User: The target is a Cupin type-2 domain-containing protein from Pseudomonadota.

Target sequence: MNRIATALSIAVAFAAGCGVTHLLRPALAAESISAQIIHTGEMEGDKLGDANKTGFRSKTFVAADGATVSIQDGNVPKHMHPNTNEMQFILEGTGTVWLGDKEVTVRPGDLIVIPKGTPHGGTKPNGRPFKAIAIKTPPQAPDDTKLLD

Starting minibinder sequence: MIYSLTIESEKAKIELAIYENPLGEYMVYIKFTSKKETVIANVASTELEEIKEAAKILLEEFLKLFIKENQ

Predicted complex (target, then binder):
């Protein structure tokens, strides 16, 4: 009974994961992350899902252990998160972004550390939009994203 | 707010919200609370159907905590 129910749950989760374009069984867990490999180099264009009106694409692929890990592709306005720290590892793109009260140059391989309440975004790429892995902790509650001038 | 759900007993509570943030991301937020612990997850996607599916997956996972706490 228990093994049959577990096998059916895994099969349903995998099918549902494919339906939402996740590469593996969802890394969305109440408490703990699971061991896995996420091939972020294969997450481009349609594999990131639909773009919003400005061409920005965003997808969370890990939400567990008090953290959210996402891939993001595109431009975002200047904003801040009052209650969530963020780290962004730049995969592609060069140009400027806001970090606090300064515009700074970033490039592939840079890790941007963004304490809660710190202005960031306002992306100005040289050519292609930025593509980044974003790590957020703790998870965002509603109203934890504020646009800035 | 696109959708919200609360499931509550004397021992535990689940709160789930689906909304759109100012960056145009759809979000699911889910919170489990008991006397022993608080567990929170948040998922973002610019594709609404992904958020609906993530909400189902997260609710299933958080219901395991709720059921265990009420046993």
């Amino acid at each position: 009974m228990n093994r049959i129910a577990t096998a059916l749950s895994i099969a349903v989760a995998f099918a549902a994961g494919c339906g939402v374009t996740h590469l593996l069984r969802p890394a969305l867990a109440a408490e703990s992350i699971s061991a896995q490999i996420i091939h972020t180099g294969e997450m481009e264009g349609d594999k990131l899902g639909d773009a919003n009106k400005t061409g920005f694409r965003s997808k969370t692929f890990v939400a567990a252990d008090g953290a959210t890990v996402s891939i993001q592709d595109g431009n975002v306005p200047k904003h801040m998160h009052p209650n969530t720290n963020e780290m962004q590892f730049i995969l592609e793109g060069t140009g400027t972004v806001w970090l606090g009260d300064k515009e700074v140059t970033v490039r592939p391989g840079d890790l941007i550390v963004i304490p809660k309440g710190t202005p960031h975004g306002g992306t100005k790429p040289n050519g292609r939009p930025f593509k980044a892995i974003a790590i957020k902790t703790p998870p965002q509650a509603p109203d934890d994203t504020k646009l800035l001038d | 707010m696109i959708y919200s759900l609360t499931i509550e007993s004397e021992k535990a509570k689940i709160e789930l919200a689906i909304y759109e943030n100012p960056l145009g991301e759809y979000m699911v937020y889910i919170k489990f609370t008991s006397k022993k612990e608080t567990v929170i997850a948040n998922v973002a996607s610019t594709e609404l159907e992904e958020i609906k599916e993530a909400a189902k997956i997260l609710l299933e996972e958080f219901l395991k905590l709720f059921i265990k706490e009420n046993q």

Advisor: All structures and binding effects here are predictions from computer models, not measurements.

User: The first candidate changes the binder's A to P at position 44 and L to V at position 58. What happens?

Advisor: A44 pairs its backbone with target T60, and L58 rests against target L28. The modelled interface deteriorates sharply. P44 loses the strand pairing, V58 makes no lasting contact, and the binder shifts. Proline lacks a backbone NH, which probably contributes, though the two substitutions cannot be separated.

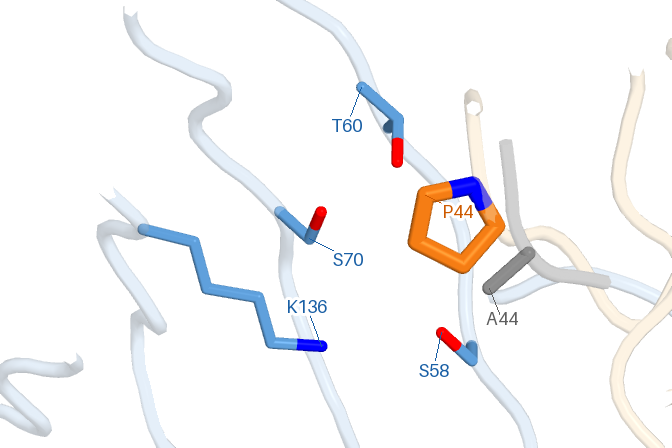
A to P at position 44 near target S58 and T60, with the old side chain gray, the new one orange and target residues blue. Here and below, any dashes link polar atoms that lie close in one sampled model; the text follows the consensus of the predictions, so the two can differ.

User: What about T to A at position 46, with L to F at position 58?

Advisor: T46 hydrogen-bonds to the backbone of target D50 and S58 and packs against F56, R57 and S58, while binder L58 touches target L28. This pair is computed to be highly unfavorable. F58 still reaches L28, but A46 keeps only the backbone pairing with S58. Losing threonine's hydroxyl and packing is the likelier cause.

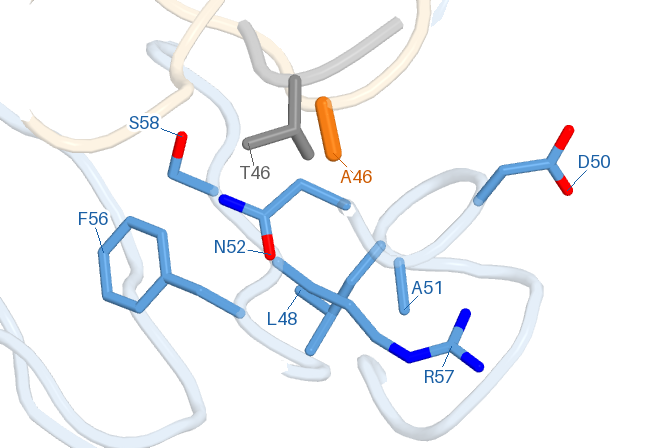
T to A at position 46, with target D50, F56, R57 and S58.

User: And E to T at position 25, with E to G at position 61?

Advisor: E25 lies against target F56 and S58, hydrogen-bonding to the latter; E61 only grazes target L28 to A30. Predicted affinity decreases. T25 seems too short to keep the bond, and G61 has no steady contact and may weaken its helix.

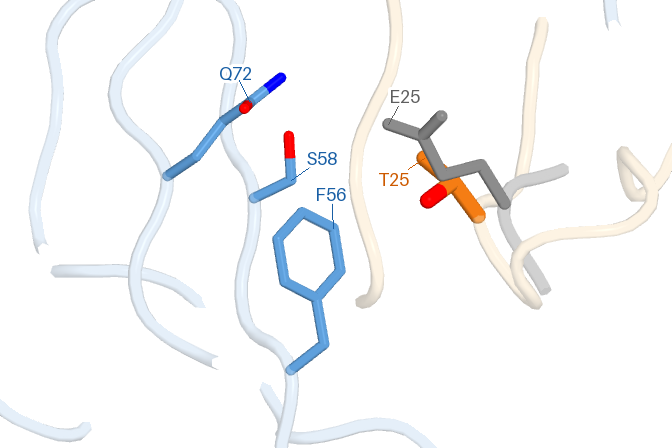
E to T at position 25, with target F56 and S58.

User: How does E to R at position 61 fare alone?

Advisor: E61 makes just that glancing contact with target L28 to A30. The modelled interface improves, and this candidate becomes the parent sequence. In a shifted pose, R61 hydrogen-bonds to the backbone of target L28, A30 and A63 and packs along A29 to E31. Arginine's reach and hydrogen-bond donors plausibly suit these backbone carbonyls.

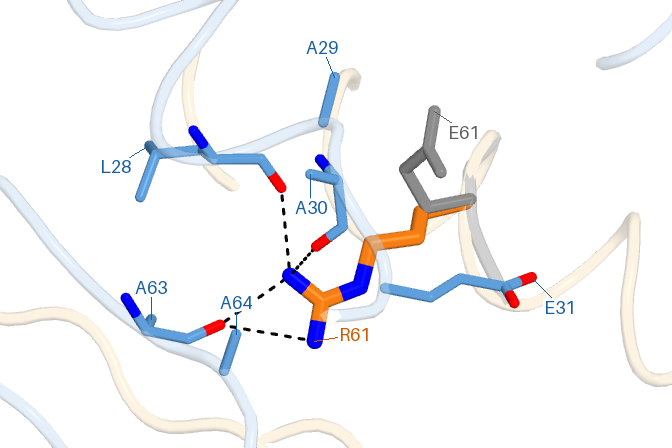
E to R at position 61, with the old binder overlaid on the new pose beside target L28 to E31 and A63.

User: What of I to Q at position 40, with E to Q at position 53?

Advisor: I40 packs against target P139, and E53 brushes target V20. Predicted affinity is about the same, so the parent sequence stays. Q40 still meets P139, suggesting that this contact needs no hydrophobic residue, and Q53 settles against target L24.

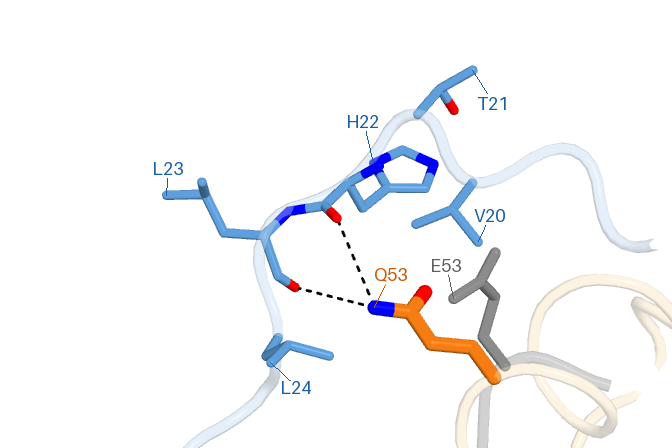
E to Q at position 53, with target V20 to L24.

User: Suppose we change N to Q at position 42 and A to Y at position 44?

Advisor: N42 has a backbone hydrogen bond to target T68 and packs on P139 and Q140; A44 pairs with target T60. The combination is predicted to be harmful. Q42 adds a bond to T68, and Y44 bonds to target S70 and Q72, but binder E25 and T46 stop packing on target S58. The larger side chains may crowd the paired strands.

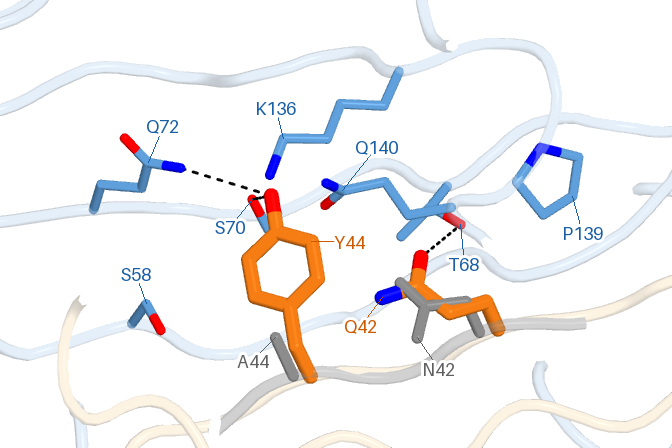
A to Y at position 44 and N to Q at position 42, with target S58, T68, S70 and Q72.

User: What does R to I at position 61 do?

Advisor: R61 bonds to the backbone of target L28, A30 and A63. Replacing it is expected to reduce affinity. I61 touches only A30, and the pose moves, probably because an isoleucine side chain cannot hydrogen-bond there.

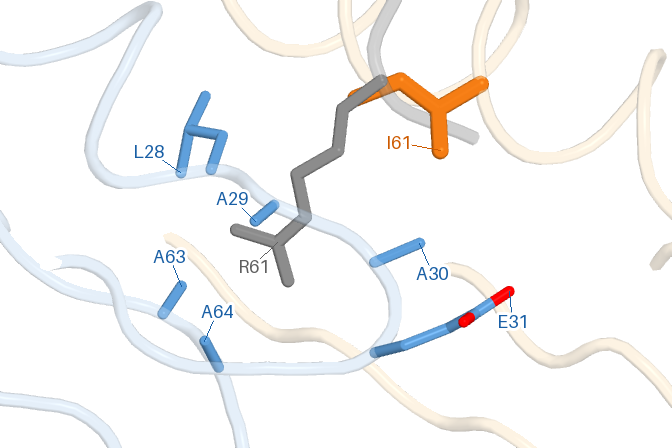
R to I at position 61, with target L28 to E31 and A63.

User: How about Y to W at position 29, with F to I at position 66?

Advisor: Y29 lies across target Q140, A141 and P142, while F66 has no steady contact. The modelled interface deteriorates. W29 retains only P142, I66 remains out of contact, and the binder shifts. The larger ring may fit this loop poorly, although position 66 could affect the binder's own fold.

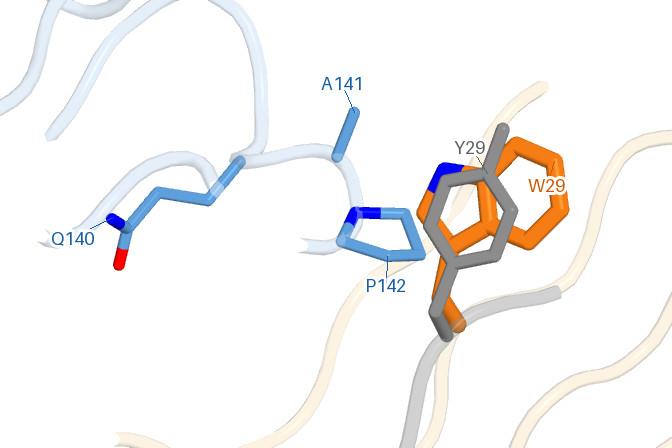
Y to W at position 29, with target Q140 to P142.

User: And A to V at position 44, with L to I at position 63?

Advisor: A44 pairs with target T60, and L63 scarcely reaches target A11. Together the substitutions are computed to be unfavorable. V44 keeps the pairing and I63 packs on A11, while binder R61 loses its bond to target A63. These modest changes do not clearly explain the result.

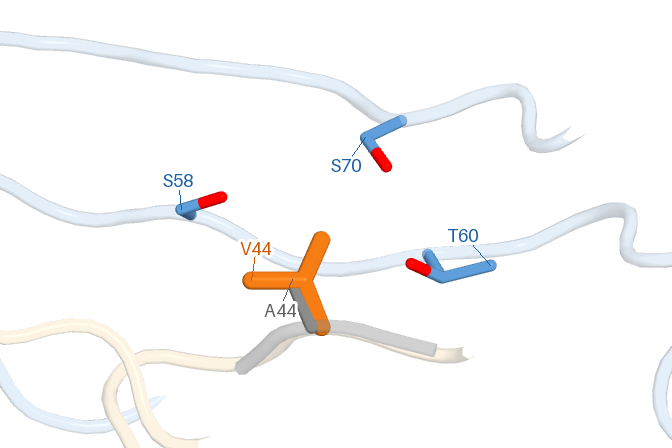
A to V at position 44, with target S58, T60 and S70.

User: What follows from Y to F at position 29 and I to Q at position 57?

Advisor: Y29 covers target Q140 to P142, and I57 packs against target R25, L28 and A29. Predicted affinity falls. F29 loses Q140, Q57 loses steady contact altogether, and binder R61 gives up its bond to L28. Removing the hydrophobic contact at position 57 may matter most, but neither substitution is tested alone.

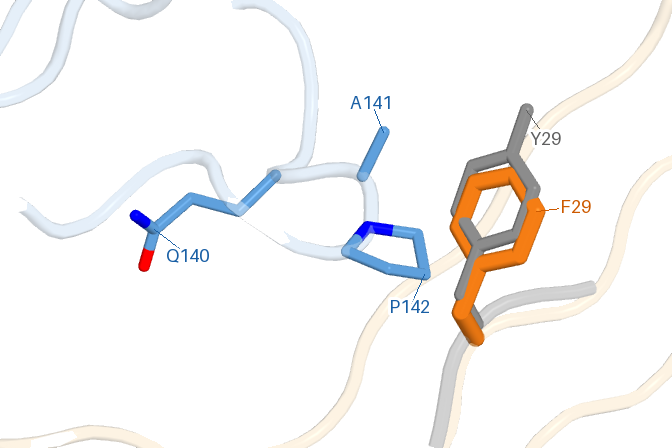
Y to F at position 29, with target Q140 to P142.

User: What about K to E at position 52 and K to I at position 56?

Advisor: Neither lysine touches the target consistently. The pair is expected to enhance affinity and is carried into the parent sequence. E52 packs on target I4, I56 on A7 and A11, and binder Y3 gains contact with target A5 and L8. Together they seem to extend the interface along the target's largely hydrophobic N-terminal helix.

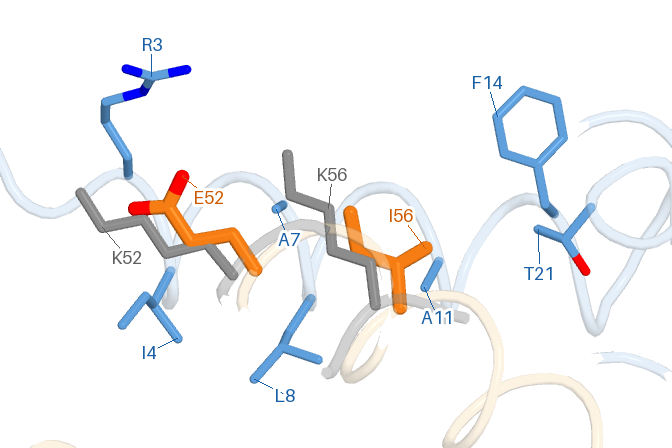
K to I at position 56 and K to E at position 52, with target I4, A7 and A11.

User: Does A to E at position 17 change anything?

Advisor: A17 sits at the fringe, just brushing target P142. The substitution is predicted to be harmless, but brings no gain and is not kept. E17 is equally peripheral, so its charge probably faces solvent.

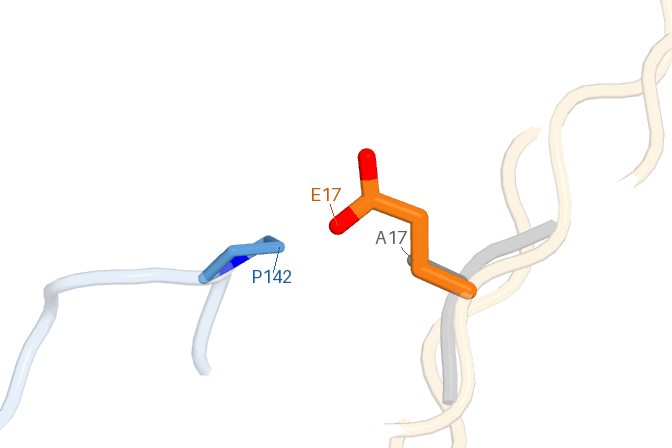
A to E at position 17, with target P142.

User: And I to D at position 40, with N to S at position 42?

Advisor: I40 touches target P139; N42 packs on P139 and Q140 and bonds to target T68 through its backbone. Predicted affinity increases, making this the parent sequence. D40 keeps the P139 contact, while S42 adds hydrogen bonds to T68 and the Q140 backbone. A small hydroxyl side chain may fit well here, though the gain belongs to the pair.

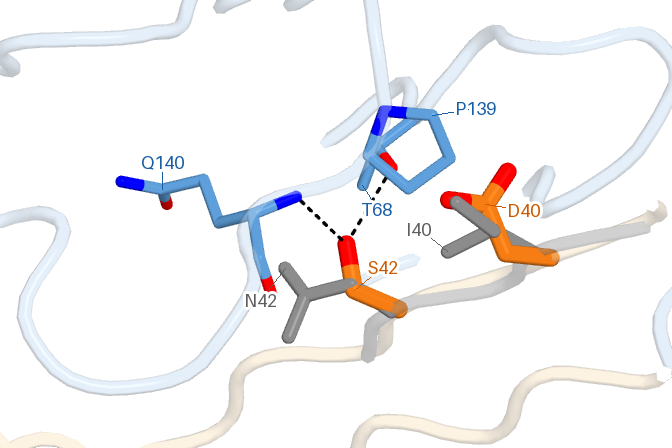
N to S at position 42 and I to D at position 40, with target T68, P139 and Q140.

User: What happens with E to D at position 50 and R to E at position 61?

Advisor: E50 forms a salt bridge with target R25, and R61 bonds to the backbone of target L28, A30 and A63. The modelled interface holds level, and the parent sequence stands. D50 bridges to both target R25 and K59, while E61 keeps a bond to A30 and packs on A29 and A30. The added salt bridge may offset the losses, so arginine is not indispensable in this setting.

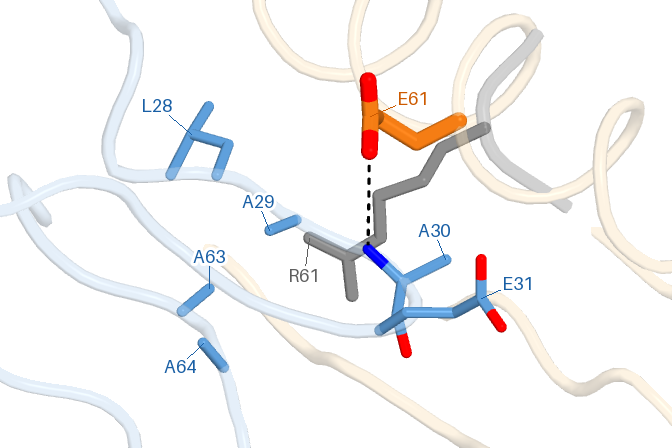
R to E at position 61, with target L28 to E31 and A63.

User: How does Y to N at position 3 do?

Advisor: Y3 packs against target I4 and L8. The substitution is computed to be neutral and is left behind. N3 only skims those residues, which suggests that the ring's packing contributes little.

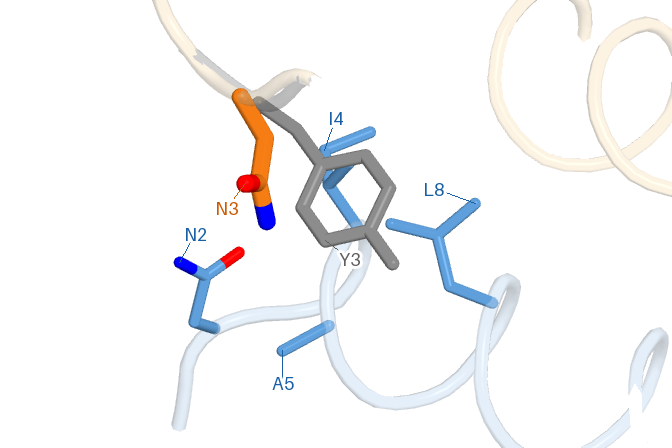
Y to N at position 3, with target I4, A5 and L8.

User: What of Y to F at position 19, with E to K at position 47?

Advisor: Y19 packs on target P142 and bonds to the A141 backbone. E47 bonds to the backbone of target D50, close to its like charge. Predicted affinity hardly moves, so neither substitution is kept. F19 and K47 keep the packing but lose those bonds; relief of charge repulsion might compensate.

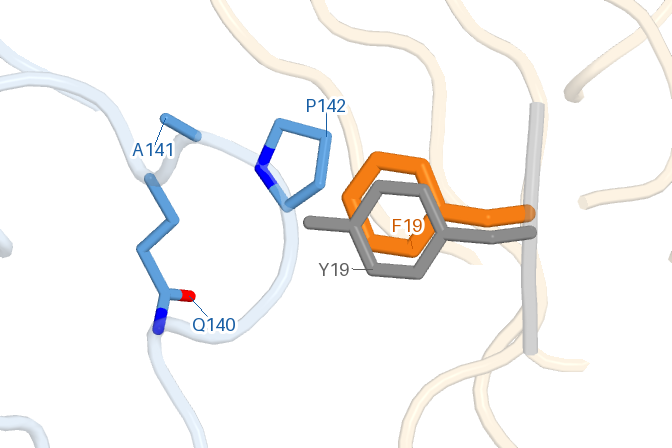
Y to F at position 19, with target Q140 to P142.

User: And D to N at position 40?

Advisor: D40 rests against target P139. This is predicted to be harmless, without benefit, and D40 stays. N40 makes the same contact, so the negative charge appears unnecessary.

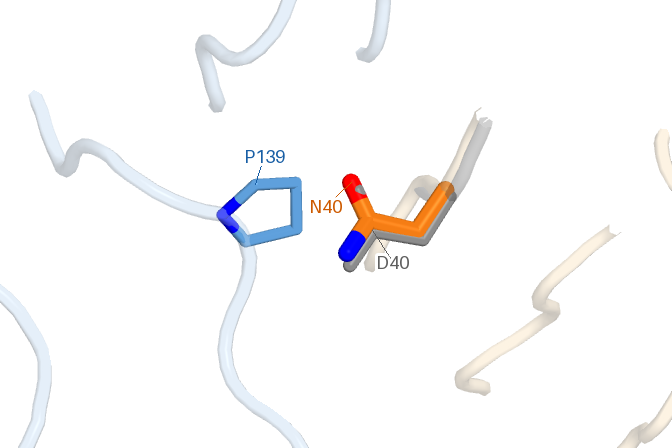
D to N at position 40, with target P139.

User: What about Y to F at position 19, with I to K at position 67?

Advisor: Y19 contacts target A141 and P142, while I67 grazes target A16. The modelled interface is essentially unchanged, as is the parent sequence. F19 still packs on P142, and K67 just brushes target A15. The tyrosine hydroxyl again looks dispensable.

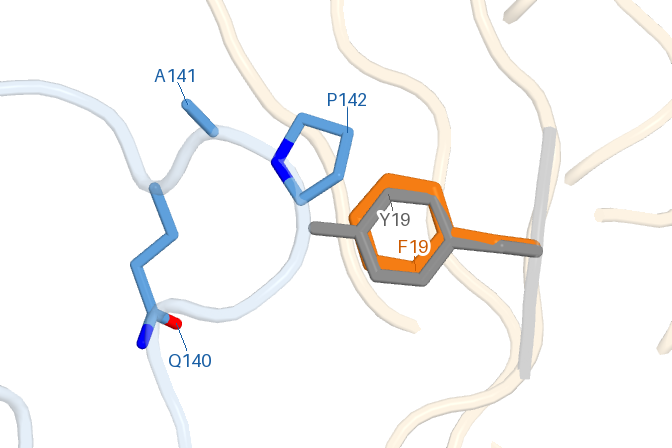
Y to F at position 19, with target Q140 to P142.

User: Which design comes out best, and what does this target want?

Advisor: The best design carries D40, S42, E52, I56 and R61. Its interface is confidently modelled and predicted to be far better than the starting one.

Final sequence: MIYSLTIESEKAKIELAIYENPLGEYMVYIKFTSKKETVDASVASTELEEIEEAAIILLERFLKLFIKENQ

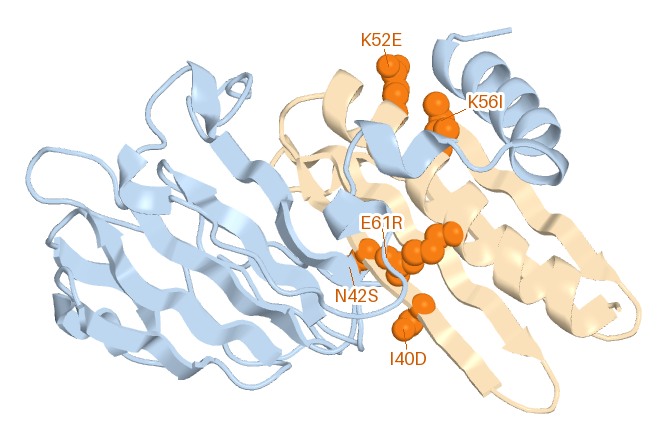
The final complex, with the target pale blue, the binder pale orange and side chains that differ from the start as orange spheres.

The predictions favor a binder strand that pairs with target S58 and T60, with a small A44 and a hydrogen-bonding T46. Nearby, they favor S42 between target T68 and Q140, E25 against target F56 and S58, and Y29 along target Q140 to P142. On the binder's helix, they favor E52 with I56 against the target's N-terminal helix, a hydrophobic residue at position 57 against target L28 and A29, and a long, polar side chain at position 61, such as arginine, that can bond to the backbone around target A30.

Binder positions 3, 17, 40 and 67 appear tolerant, and position 19 accepts either F or Y. The predictions argue against isoleucine at position 61 and, on evidence from paired substitutions, against proline or larger residues at 44, alanine at 46, a shorter side chain at 25, replacing Y29, or a polar residue at 57.